Designing a minibinder for an actinomycete polyketide cyclase family protein

The target, a polyketide cyclase/dehydrase and lipid transport protein from Actinomycetes: MADQSFAFRFDPRYRIAALPFGIWPSRCGVDVGADRLTARFGPWRLETALENVAEVTITGPYQFIKTAGAAHLSIADRGLTFATNGDRGVCLQFQTPVPGIEPTGRLRHPSLTVTVADCDALAAALREHLA

The starting minibinder, 79 residues long: QNYHNFAMLVKDGDRYFLVDEDGNKREITKREAREALREIRRKGYRPLRIHNTLFLGRPRLVIYLENKKGDLLPLVYYV

Co-folded model of the target and the binder:
Amino acid sequence: MADQSFAFRFDPRYRIAALPFGIWPSRCGVDVGADRLTARFGPWRLETALENVAEVTITGPYQFIKTAGAAHLSIADRGLTFATNGDRGVCLQFQTPVPGIEPTGRLRHPSLTVTVADCDALAAALREHLA
Amino acid sequence: QNYHNFAMLVKDGDRYFLVDEDGNKREITKREAREALREIRRKGYRPLRIHNTLFLGRPRLVIYLENKKGDLLPLVYYV
Repeated sequence: MADQSFAFRFDPRYRIAALPFGIWPSRCGVDVGADRLTARFGPWRLETALENVAEVTITGPYQFIKTAGAAHLSIADRGLTFATNGDRGVCLQFQTPVPGIEPTGRLRHPSLTVTVADCDALAAALREHLA
Repeated sequence: QNYHNFAMLVKDGDRYFLVDEDGNKREITKREAREALREIRRKGYRPLRIHNTLFLGRPRLVIYLENKKGDLLPLVYYV
């Protein structure tokens, strides 16, 4: 099992904004296992097969007022963002949308953005599984 | 002065808490919560953004305050 774990990078204002939702560094991470991906963001969790990842891009910057606090849901396309800083994140596009923030699994997300500390390393790890 | 070094103020039903940056809670009385709010206002904190959570998650309502220096202080309501 070639497990890799990627911590989130917290800017100070994002850290305070996230506290009301039970989001702090020890409750956040992206874990890349042998065949599965897990993203943890406080009380929220998204899990999918690595083969379900269709595309990996690095995005940013992000505006504090739009992205800080709880998990952010795009109304336009239902993409999900776990943001802890406004600088950079890794955006994953899924072949099949994945449940994340809604408890019954009815709301599914075609993409996930995560603001991990080492975006280049996470992107590289995920891209190995694309080929 | 250091006794008031908290990151957010929480109301959960009839209970009030001061919470630090690490999530450690200290329960306070309603009177103490009113005093904390007066101090927050006196320090120049003004509303920046209101987050109203209609999803199954908590909290129900978060009012983000910001002072002139850009420091952020959430006021948090649970149901």

The site on the target centers on helical residues Arg13, Arg15, Ile16, Ala17 and Leu19 and the adjoining loop at Pro20 and Phe21, with Pro43, Trp44, Phe64 and Ile65 also contributing. The binder meets it mainly with its strands. All structures and outcomes here are computed from models of the interface, not measured. Each design is compared with the template, the best design so far, and substitutions are always in the binder.

Q: For tighter binding, is it worth synthesizing a design with glutamate in place of Ala7, proline in place of Met8, valine in place of Pro59 and arginine in place of Val62?

A: No, predicted binding is far worse, with no reliable placement on the target. In the template, Met8, Pro59 and Val62 surround target Pro20, while Ala7 only grazes the site. Proline in a strand and new charges beside a nonpolar patch are all plausible causes.

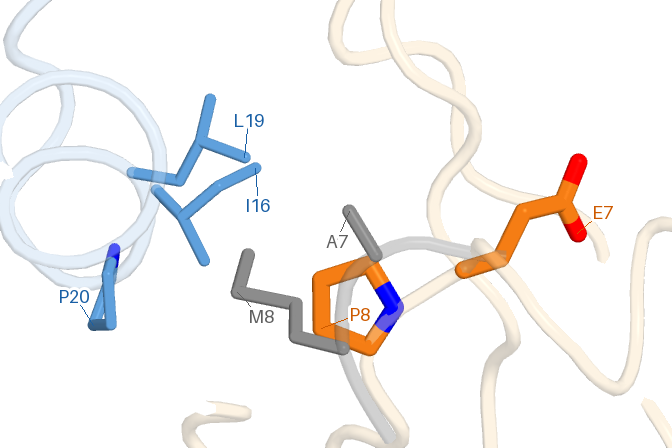
Proline in place of Met8 and glutamate in place of Ala7, overlaid on the template's pose by target Ile16, Leu19 and Pro20, with old side chains gray, new ones orange and target residues blue. In every panel, a dashed line is a polar contact in that particular model; a bond that most other predictions lack is treated as absent in the text.

Q: Is serine in place of Tyr78 worth pursuing?

A: Not for binding, which is predicted to stay about the same. Tyr78, in strand 6, hydrogen-bonds to the backbone of target Pro20, and serine makes no lasting contact. That bond appears dispensable.

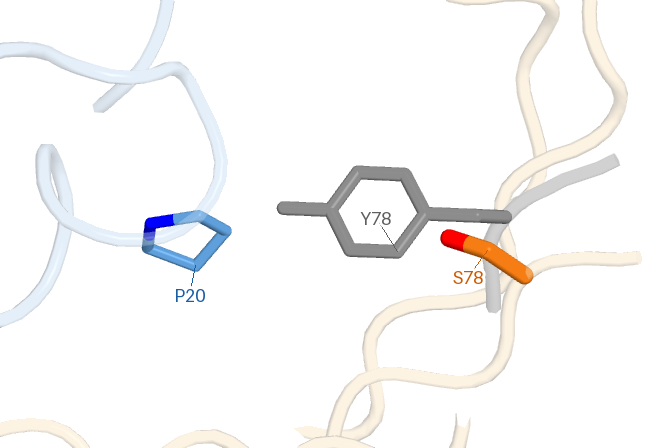
Serine in place of Tyr78, with target Pro20.

Q: Does binding tighten with glutamate in place of Leu48, leucine in place of Arg49, aspartate in place of Tyr64 and phenylalanine in place of Leu72?

A: No, it is computed to be far weaker, and the complex becomes uncertain. Leu48 and Arg49 lie against target Ile65, while Tyr64 and Leu72 cover target Ala17. Arg49 and Tyr64 also hydrogen-bond to the target's backbone, which their replacements probably cannot do in the same way.

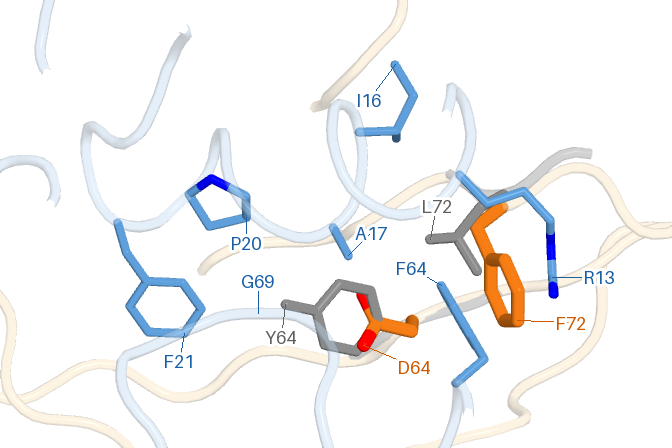
Phenylalanine in place of Leu72 and aspartate in place of Tyr64, overlaid on the template's pose by target Ile16 and Ala17.

Q: What is expected from glutamate in place of Asp20, phenylalanine in place of Tyr64, glutamine in place of Glu66 and arginine in place of Pro74?

A: Binding is expected to be much impaired, and no trustworthy pose emerges. Phenylalanine lacks the hydroxyl that reaches target Ala17, glutamine lacks the charge that pairs with target Arg13, and arginine replaces a proline resting on target Ile16 and Pro20. Asp20 is peripheral. The effects cannot be separated.

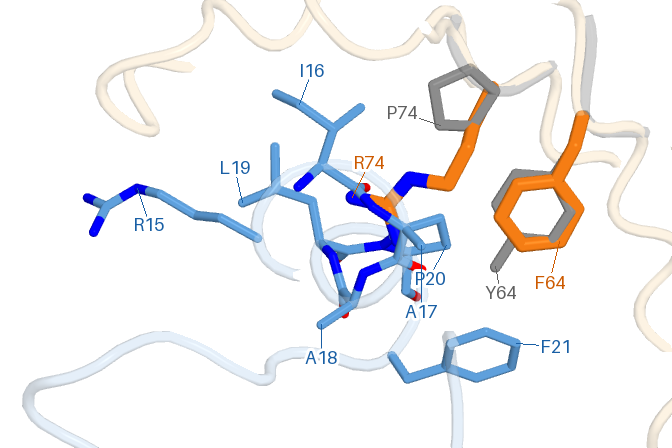
Phenylalanine in place of Tyr64 and arginine in place of Pro74, overlaid on the template's pose by target Ile16, Ala17 and Pro20.

Q: What are leucine in place of Glu21, tyrosine in place of Arg49, lysine in place of Tyr64 and tryptophan in place of Tyr78 likely to do?

A: They are predicted to diminish binding greatly, leaving no dependable model of the complex. Glu21 touches target Ile16, and the other three original side chains all hydrogen-bond to the target's backbone. Losing those bonds together may be too costly.

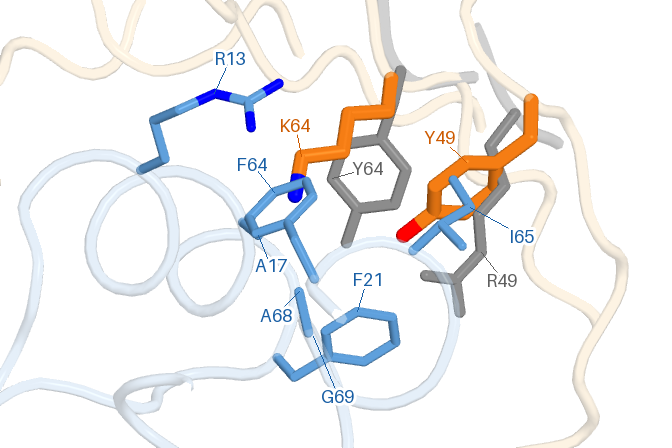
Lysine in place of Tyr64 and tyrosine in place of Arg49, overlaid on the template's pose by target Ala17 and Ile65.

Q: Is affinity lost with serine in place of Asp20, alanine in place of Glu21, arginine in place of Tyr64 and methionine in place of Tyr78?

A: Yes, predicted affinity falls steeply and the docking is unreliable. Since Tyr78 can be replaced alone and Asp20 hardly reaches the target, suspicion falls on the shortened side chain by target Ile16 and, especially, the ring lost from target Ala17.

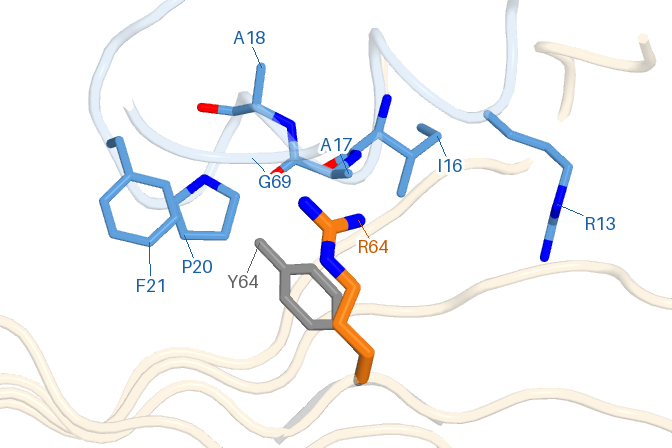
Arginine in place of Tyr64, overlaid on the template's pose by target Ala17 and Pro20.

Q: Is it worth making a design with glutamate in place of Ala7, arginine in place of Met8, aspartate in place of Glu21 and arginine in place of Asp22?

A: No, it is predicted to bind far worse, and the model finds no convincing fit. Asp22 forms a salt bridge with target Arg15, which arginine would be expected to repel. Met8's nonpolar contact with target Leu19 and Pro20 also passes to a charged residue.

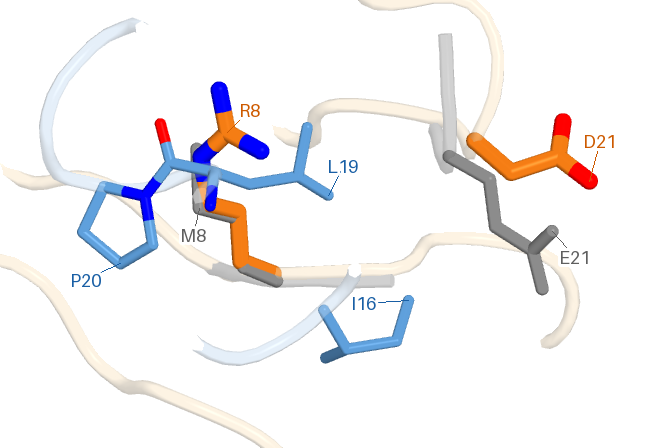
Aspartate in place of Glu21 and arginine in place of Met8, overlaid on the template's pose by target Ile16, Leu19 and Pro20.

Q: Is methionine in place of Arg60 worth pursuing?

A: Yes, it is predicted to bind better, and it becomes the template. Arg60, in strand 5, has no persistent partner, whereas methionine settles against target Pro20 and Phe21. A flexible, uncharged chain presumably suits these nonpolar rings. Binder Leu72 also gains contact with target Arg13.

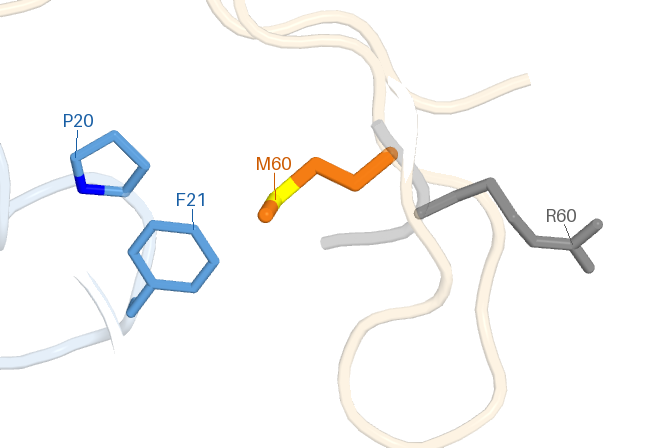
Methionine in place of Arg60, with target Pro20 and Phe21.

Q: Does aspartate in place of Glu21 bind more tightly than the template?

A: No, modelled binding is essentially unchanged, so Glu21 stays. In this template both acids form a salt bridge from the loop to target Arg15. Aspartate adds packing and a backbone hydrogen bond there but loses target Ile16, apparently an even trade.

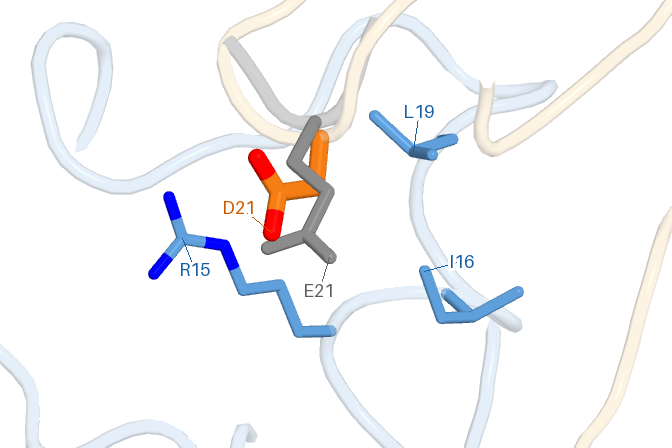
Aspartate in place of Glu21, with target Arg15 and Ile16.

Q: What is the expected outcome of tyrosine in place of Leu72 and tryptophan in place of Val76?

A: Computed binding falls far below the template's, with no credible pose. Leu72 sits against target Arg13 and Ile16, and Val76 against target Pro20. Two larger rings on strand 6 may crowd the interface, though either could be responsible.

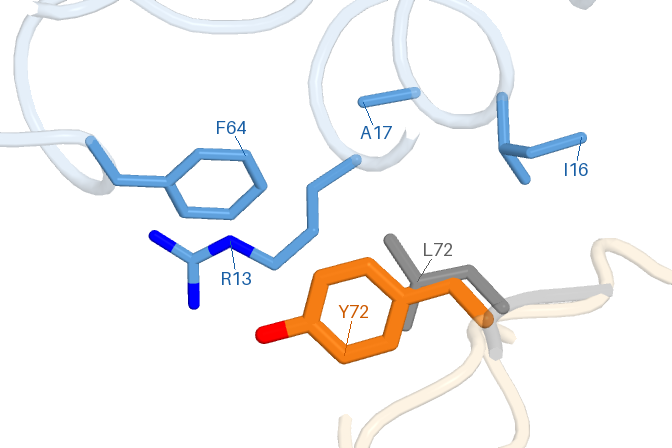
Tyrosine in place of Leu72, with target Arg13 and Ile16.

Q: What are leucine in place of Glu21 and phenylalanine in place of Leu72 likely to do?

A: They are expected to enhance binding, and both enter the template. Leu21 gives up the salt bridge but packs against target Arg15 and Ile16, and its backbone hydrogen-bonds to that arginine. Phe72 keeps leucine's contacts and also reaches target Phe64. Broader nonpolar contact may explain the pair's gain.

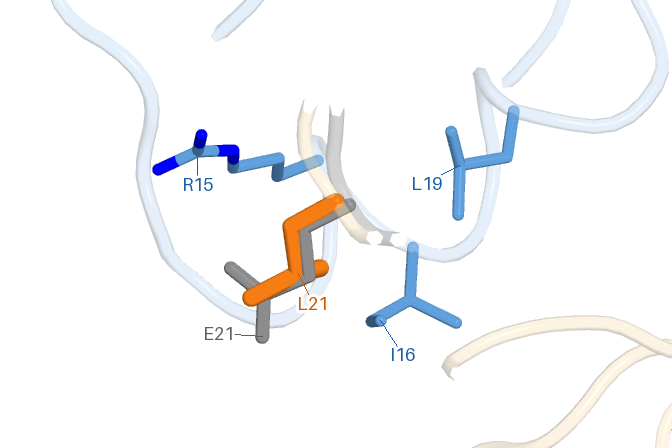
Leucine in place of Glu21, with target Arg15 and Ile16.

Q: Is affinity lost with leucine in place of His51, leucine in place of Phe72, alanine in place of Pro74 and glutamine in place of Val79?

A: No, predicted affinity rises, and all four are carried forward. His51, in strand 4, has no steady partner in the template, while leucine meets target Phe21. Restoring Leu72 gives up target Phe64, Ala74 only brushes target Ile16 and Pro20, and position 79 has no stable contact either way. The leucine against the aromatic ring is a plausible contributor, but is not tested alone.

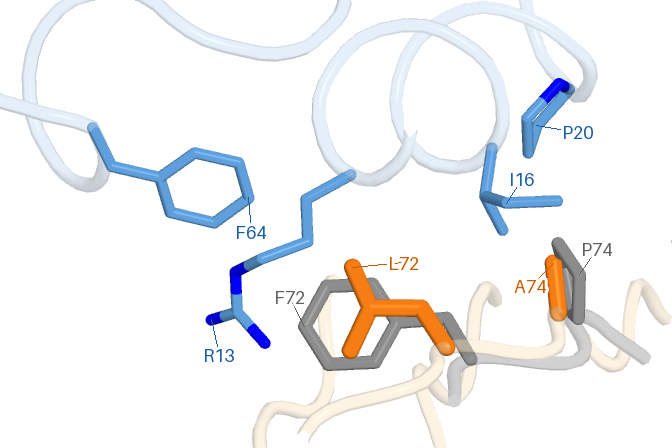
Leucine in place of Phe72 and alanine in place of Pro74, with target Ile16, Pro20 and Phe64.

Q: Is it worth synthesizing a design with glutamate in place of Leu21, leucine in place of Thr53, glutamate in place of Tyr64 and lysine in place of Leu73?

A: No, it is predicted to bind worse. Glu21 regains the salt bridge to target Arg15, Leu53 reaches target Phe21, and position 73 stays marginal. However, Glu64 loses tyrosine's hydrogen bond to target Ala17, and binder positions 60 and 64 both release target Pro20. These losses seem to outweigh the gains.

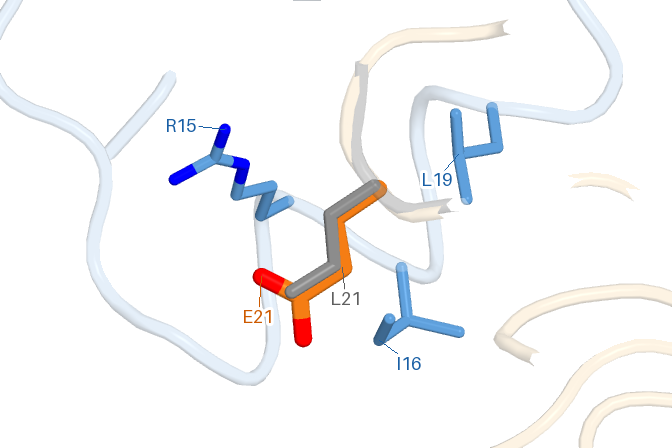
Glutamate in place of Leu21, with target Arg15 and Ile16.

Q: Is glycine in place of Tyr64 worth pursuing?

A: No, computed binding is far worse. This lone substitution in strand 5 removes the packing on target Ala17 and Pro20 and the hydrogen bond to the former. Binder Thr53 gains target Phe21, but Leu21 loses target Ile16 and Gly70 loses its backbone bond to target Arg13. The tyrosine appears to anchor the surrounding interface.

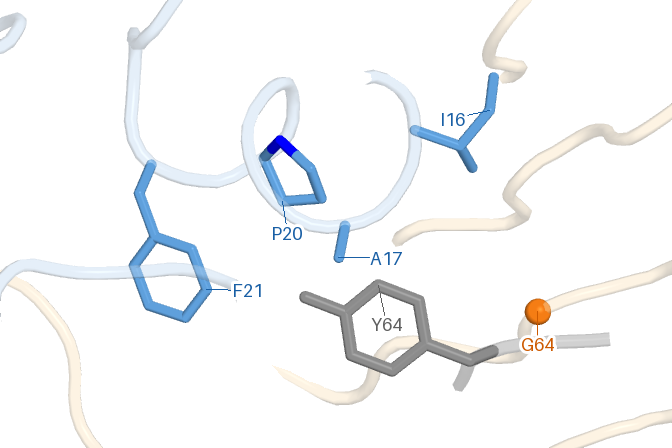
Glycine in place of Tyr64, with target Ala17 and Pro20.

Q: Does tyrosine in place of Met8 bind more tightly than the template?

A: No, predicted binding is far weaker. Both residues reach target Leu19 and Pro20 from strand 1, and Leu72 gains target Ala17. Yet Leu21 and Asp22 lose their backbone bonds to target Arg15 and Trp24, and Met60 leaves target Pro20. The bulky ring may push the binder out of position.

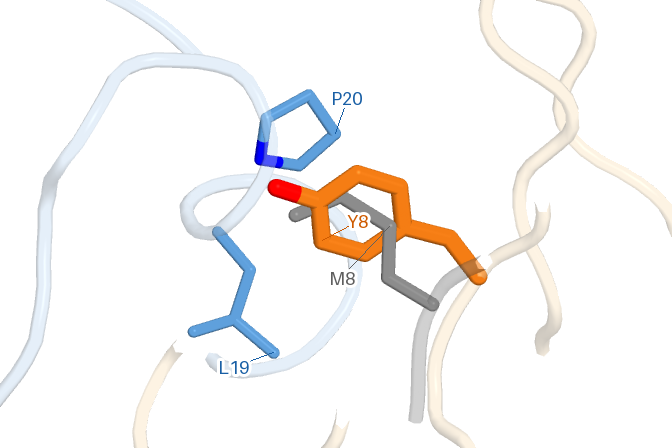
Tyrosine in place of Met8, with target Leu19 and Pro20.

Q: What is expected from tyrosine in place of Leu56?

A: Modelled binding is comparable, so the template stands. The ring turns this loop's glancing contact with target Pro43 into firm packing, but Met60 loses target Pro20, perhaps cancelling the benefit.

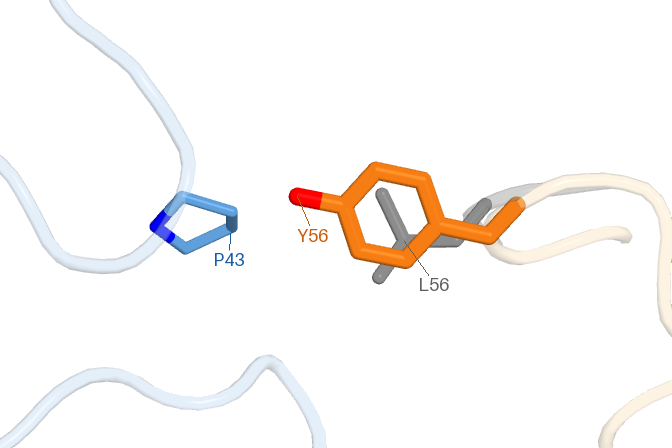
Tyrosine in place of Leu56, with target Pro43.

Q: What are threonine in place of Tyr64 and leucine in place of Ala74 likely to do?

A: They are expected to diminish binding greatly. Leu74 packs on target Ile16 and Pro20, and binder Ala7 and Leu48 gain contacts. But Thr64 keeps none of tyrosine's contacts, and Asp22 loses its bond to target Trp24. As with glycine, the missing tyrosine is the likeliest cause.

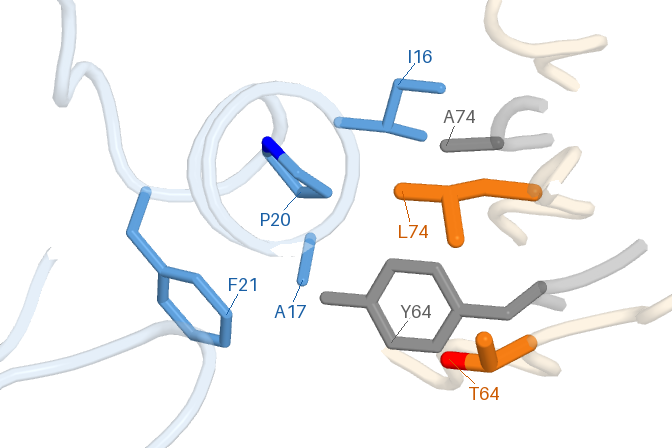
Leucine in place of Ala74 and threonine in place of Tyr64, with target Ile16, Ala17 and Pro20.

The best design carries leucine in place of Glu21 and His51, methionine in place of Arg60, alanine in place of Pro74 and glutamine in place of Val79. Its interface is confidently modelled, and it is predicted to bind far better than the start: QNYHNFAMLVKDGDRYFLVDLDGNKREITKREAREALREIRRKGYRPLRILNTLFLGRPMLVIYLENKKGDLLALVYYQ

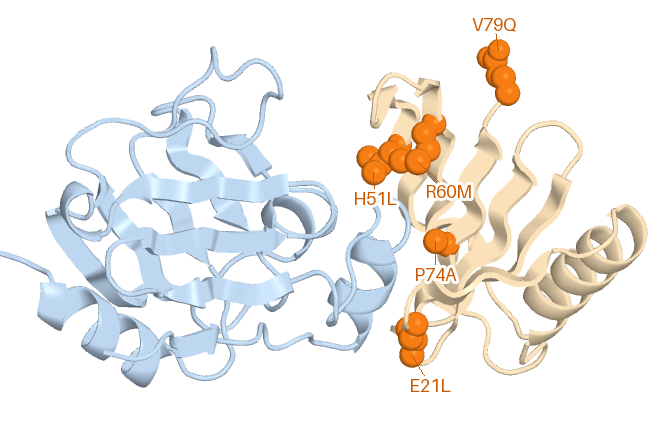
The final complex, with the target pale blue, the binder pale orange and side chains that differ from the start as orange spheres.

The predictions favor nonpolar cover over the target's Leu19, Pro20 and Phe21, supplied by binder Met8, Leu51, Phe55, Met60, Val62 and Val76. They favor tyrosine at binder position 64, with its ring against target Ala17 and Pro20 and its hydroxyl bonded to the backbone, since every design lacking it fares worse. Leucines at binder positions 21 and 72 flank target Ile16, while acidic Asp22 and Glu66 pair with target Arg15 and Arg13. Binder positions 56 and 78 look tolerant. The predictions argue against a bulky ring at position 8 and, less certainly, against enlarging positions 72 and 76 together or placing charges on the nonpolar patch.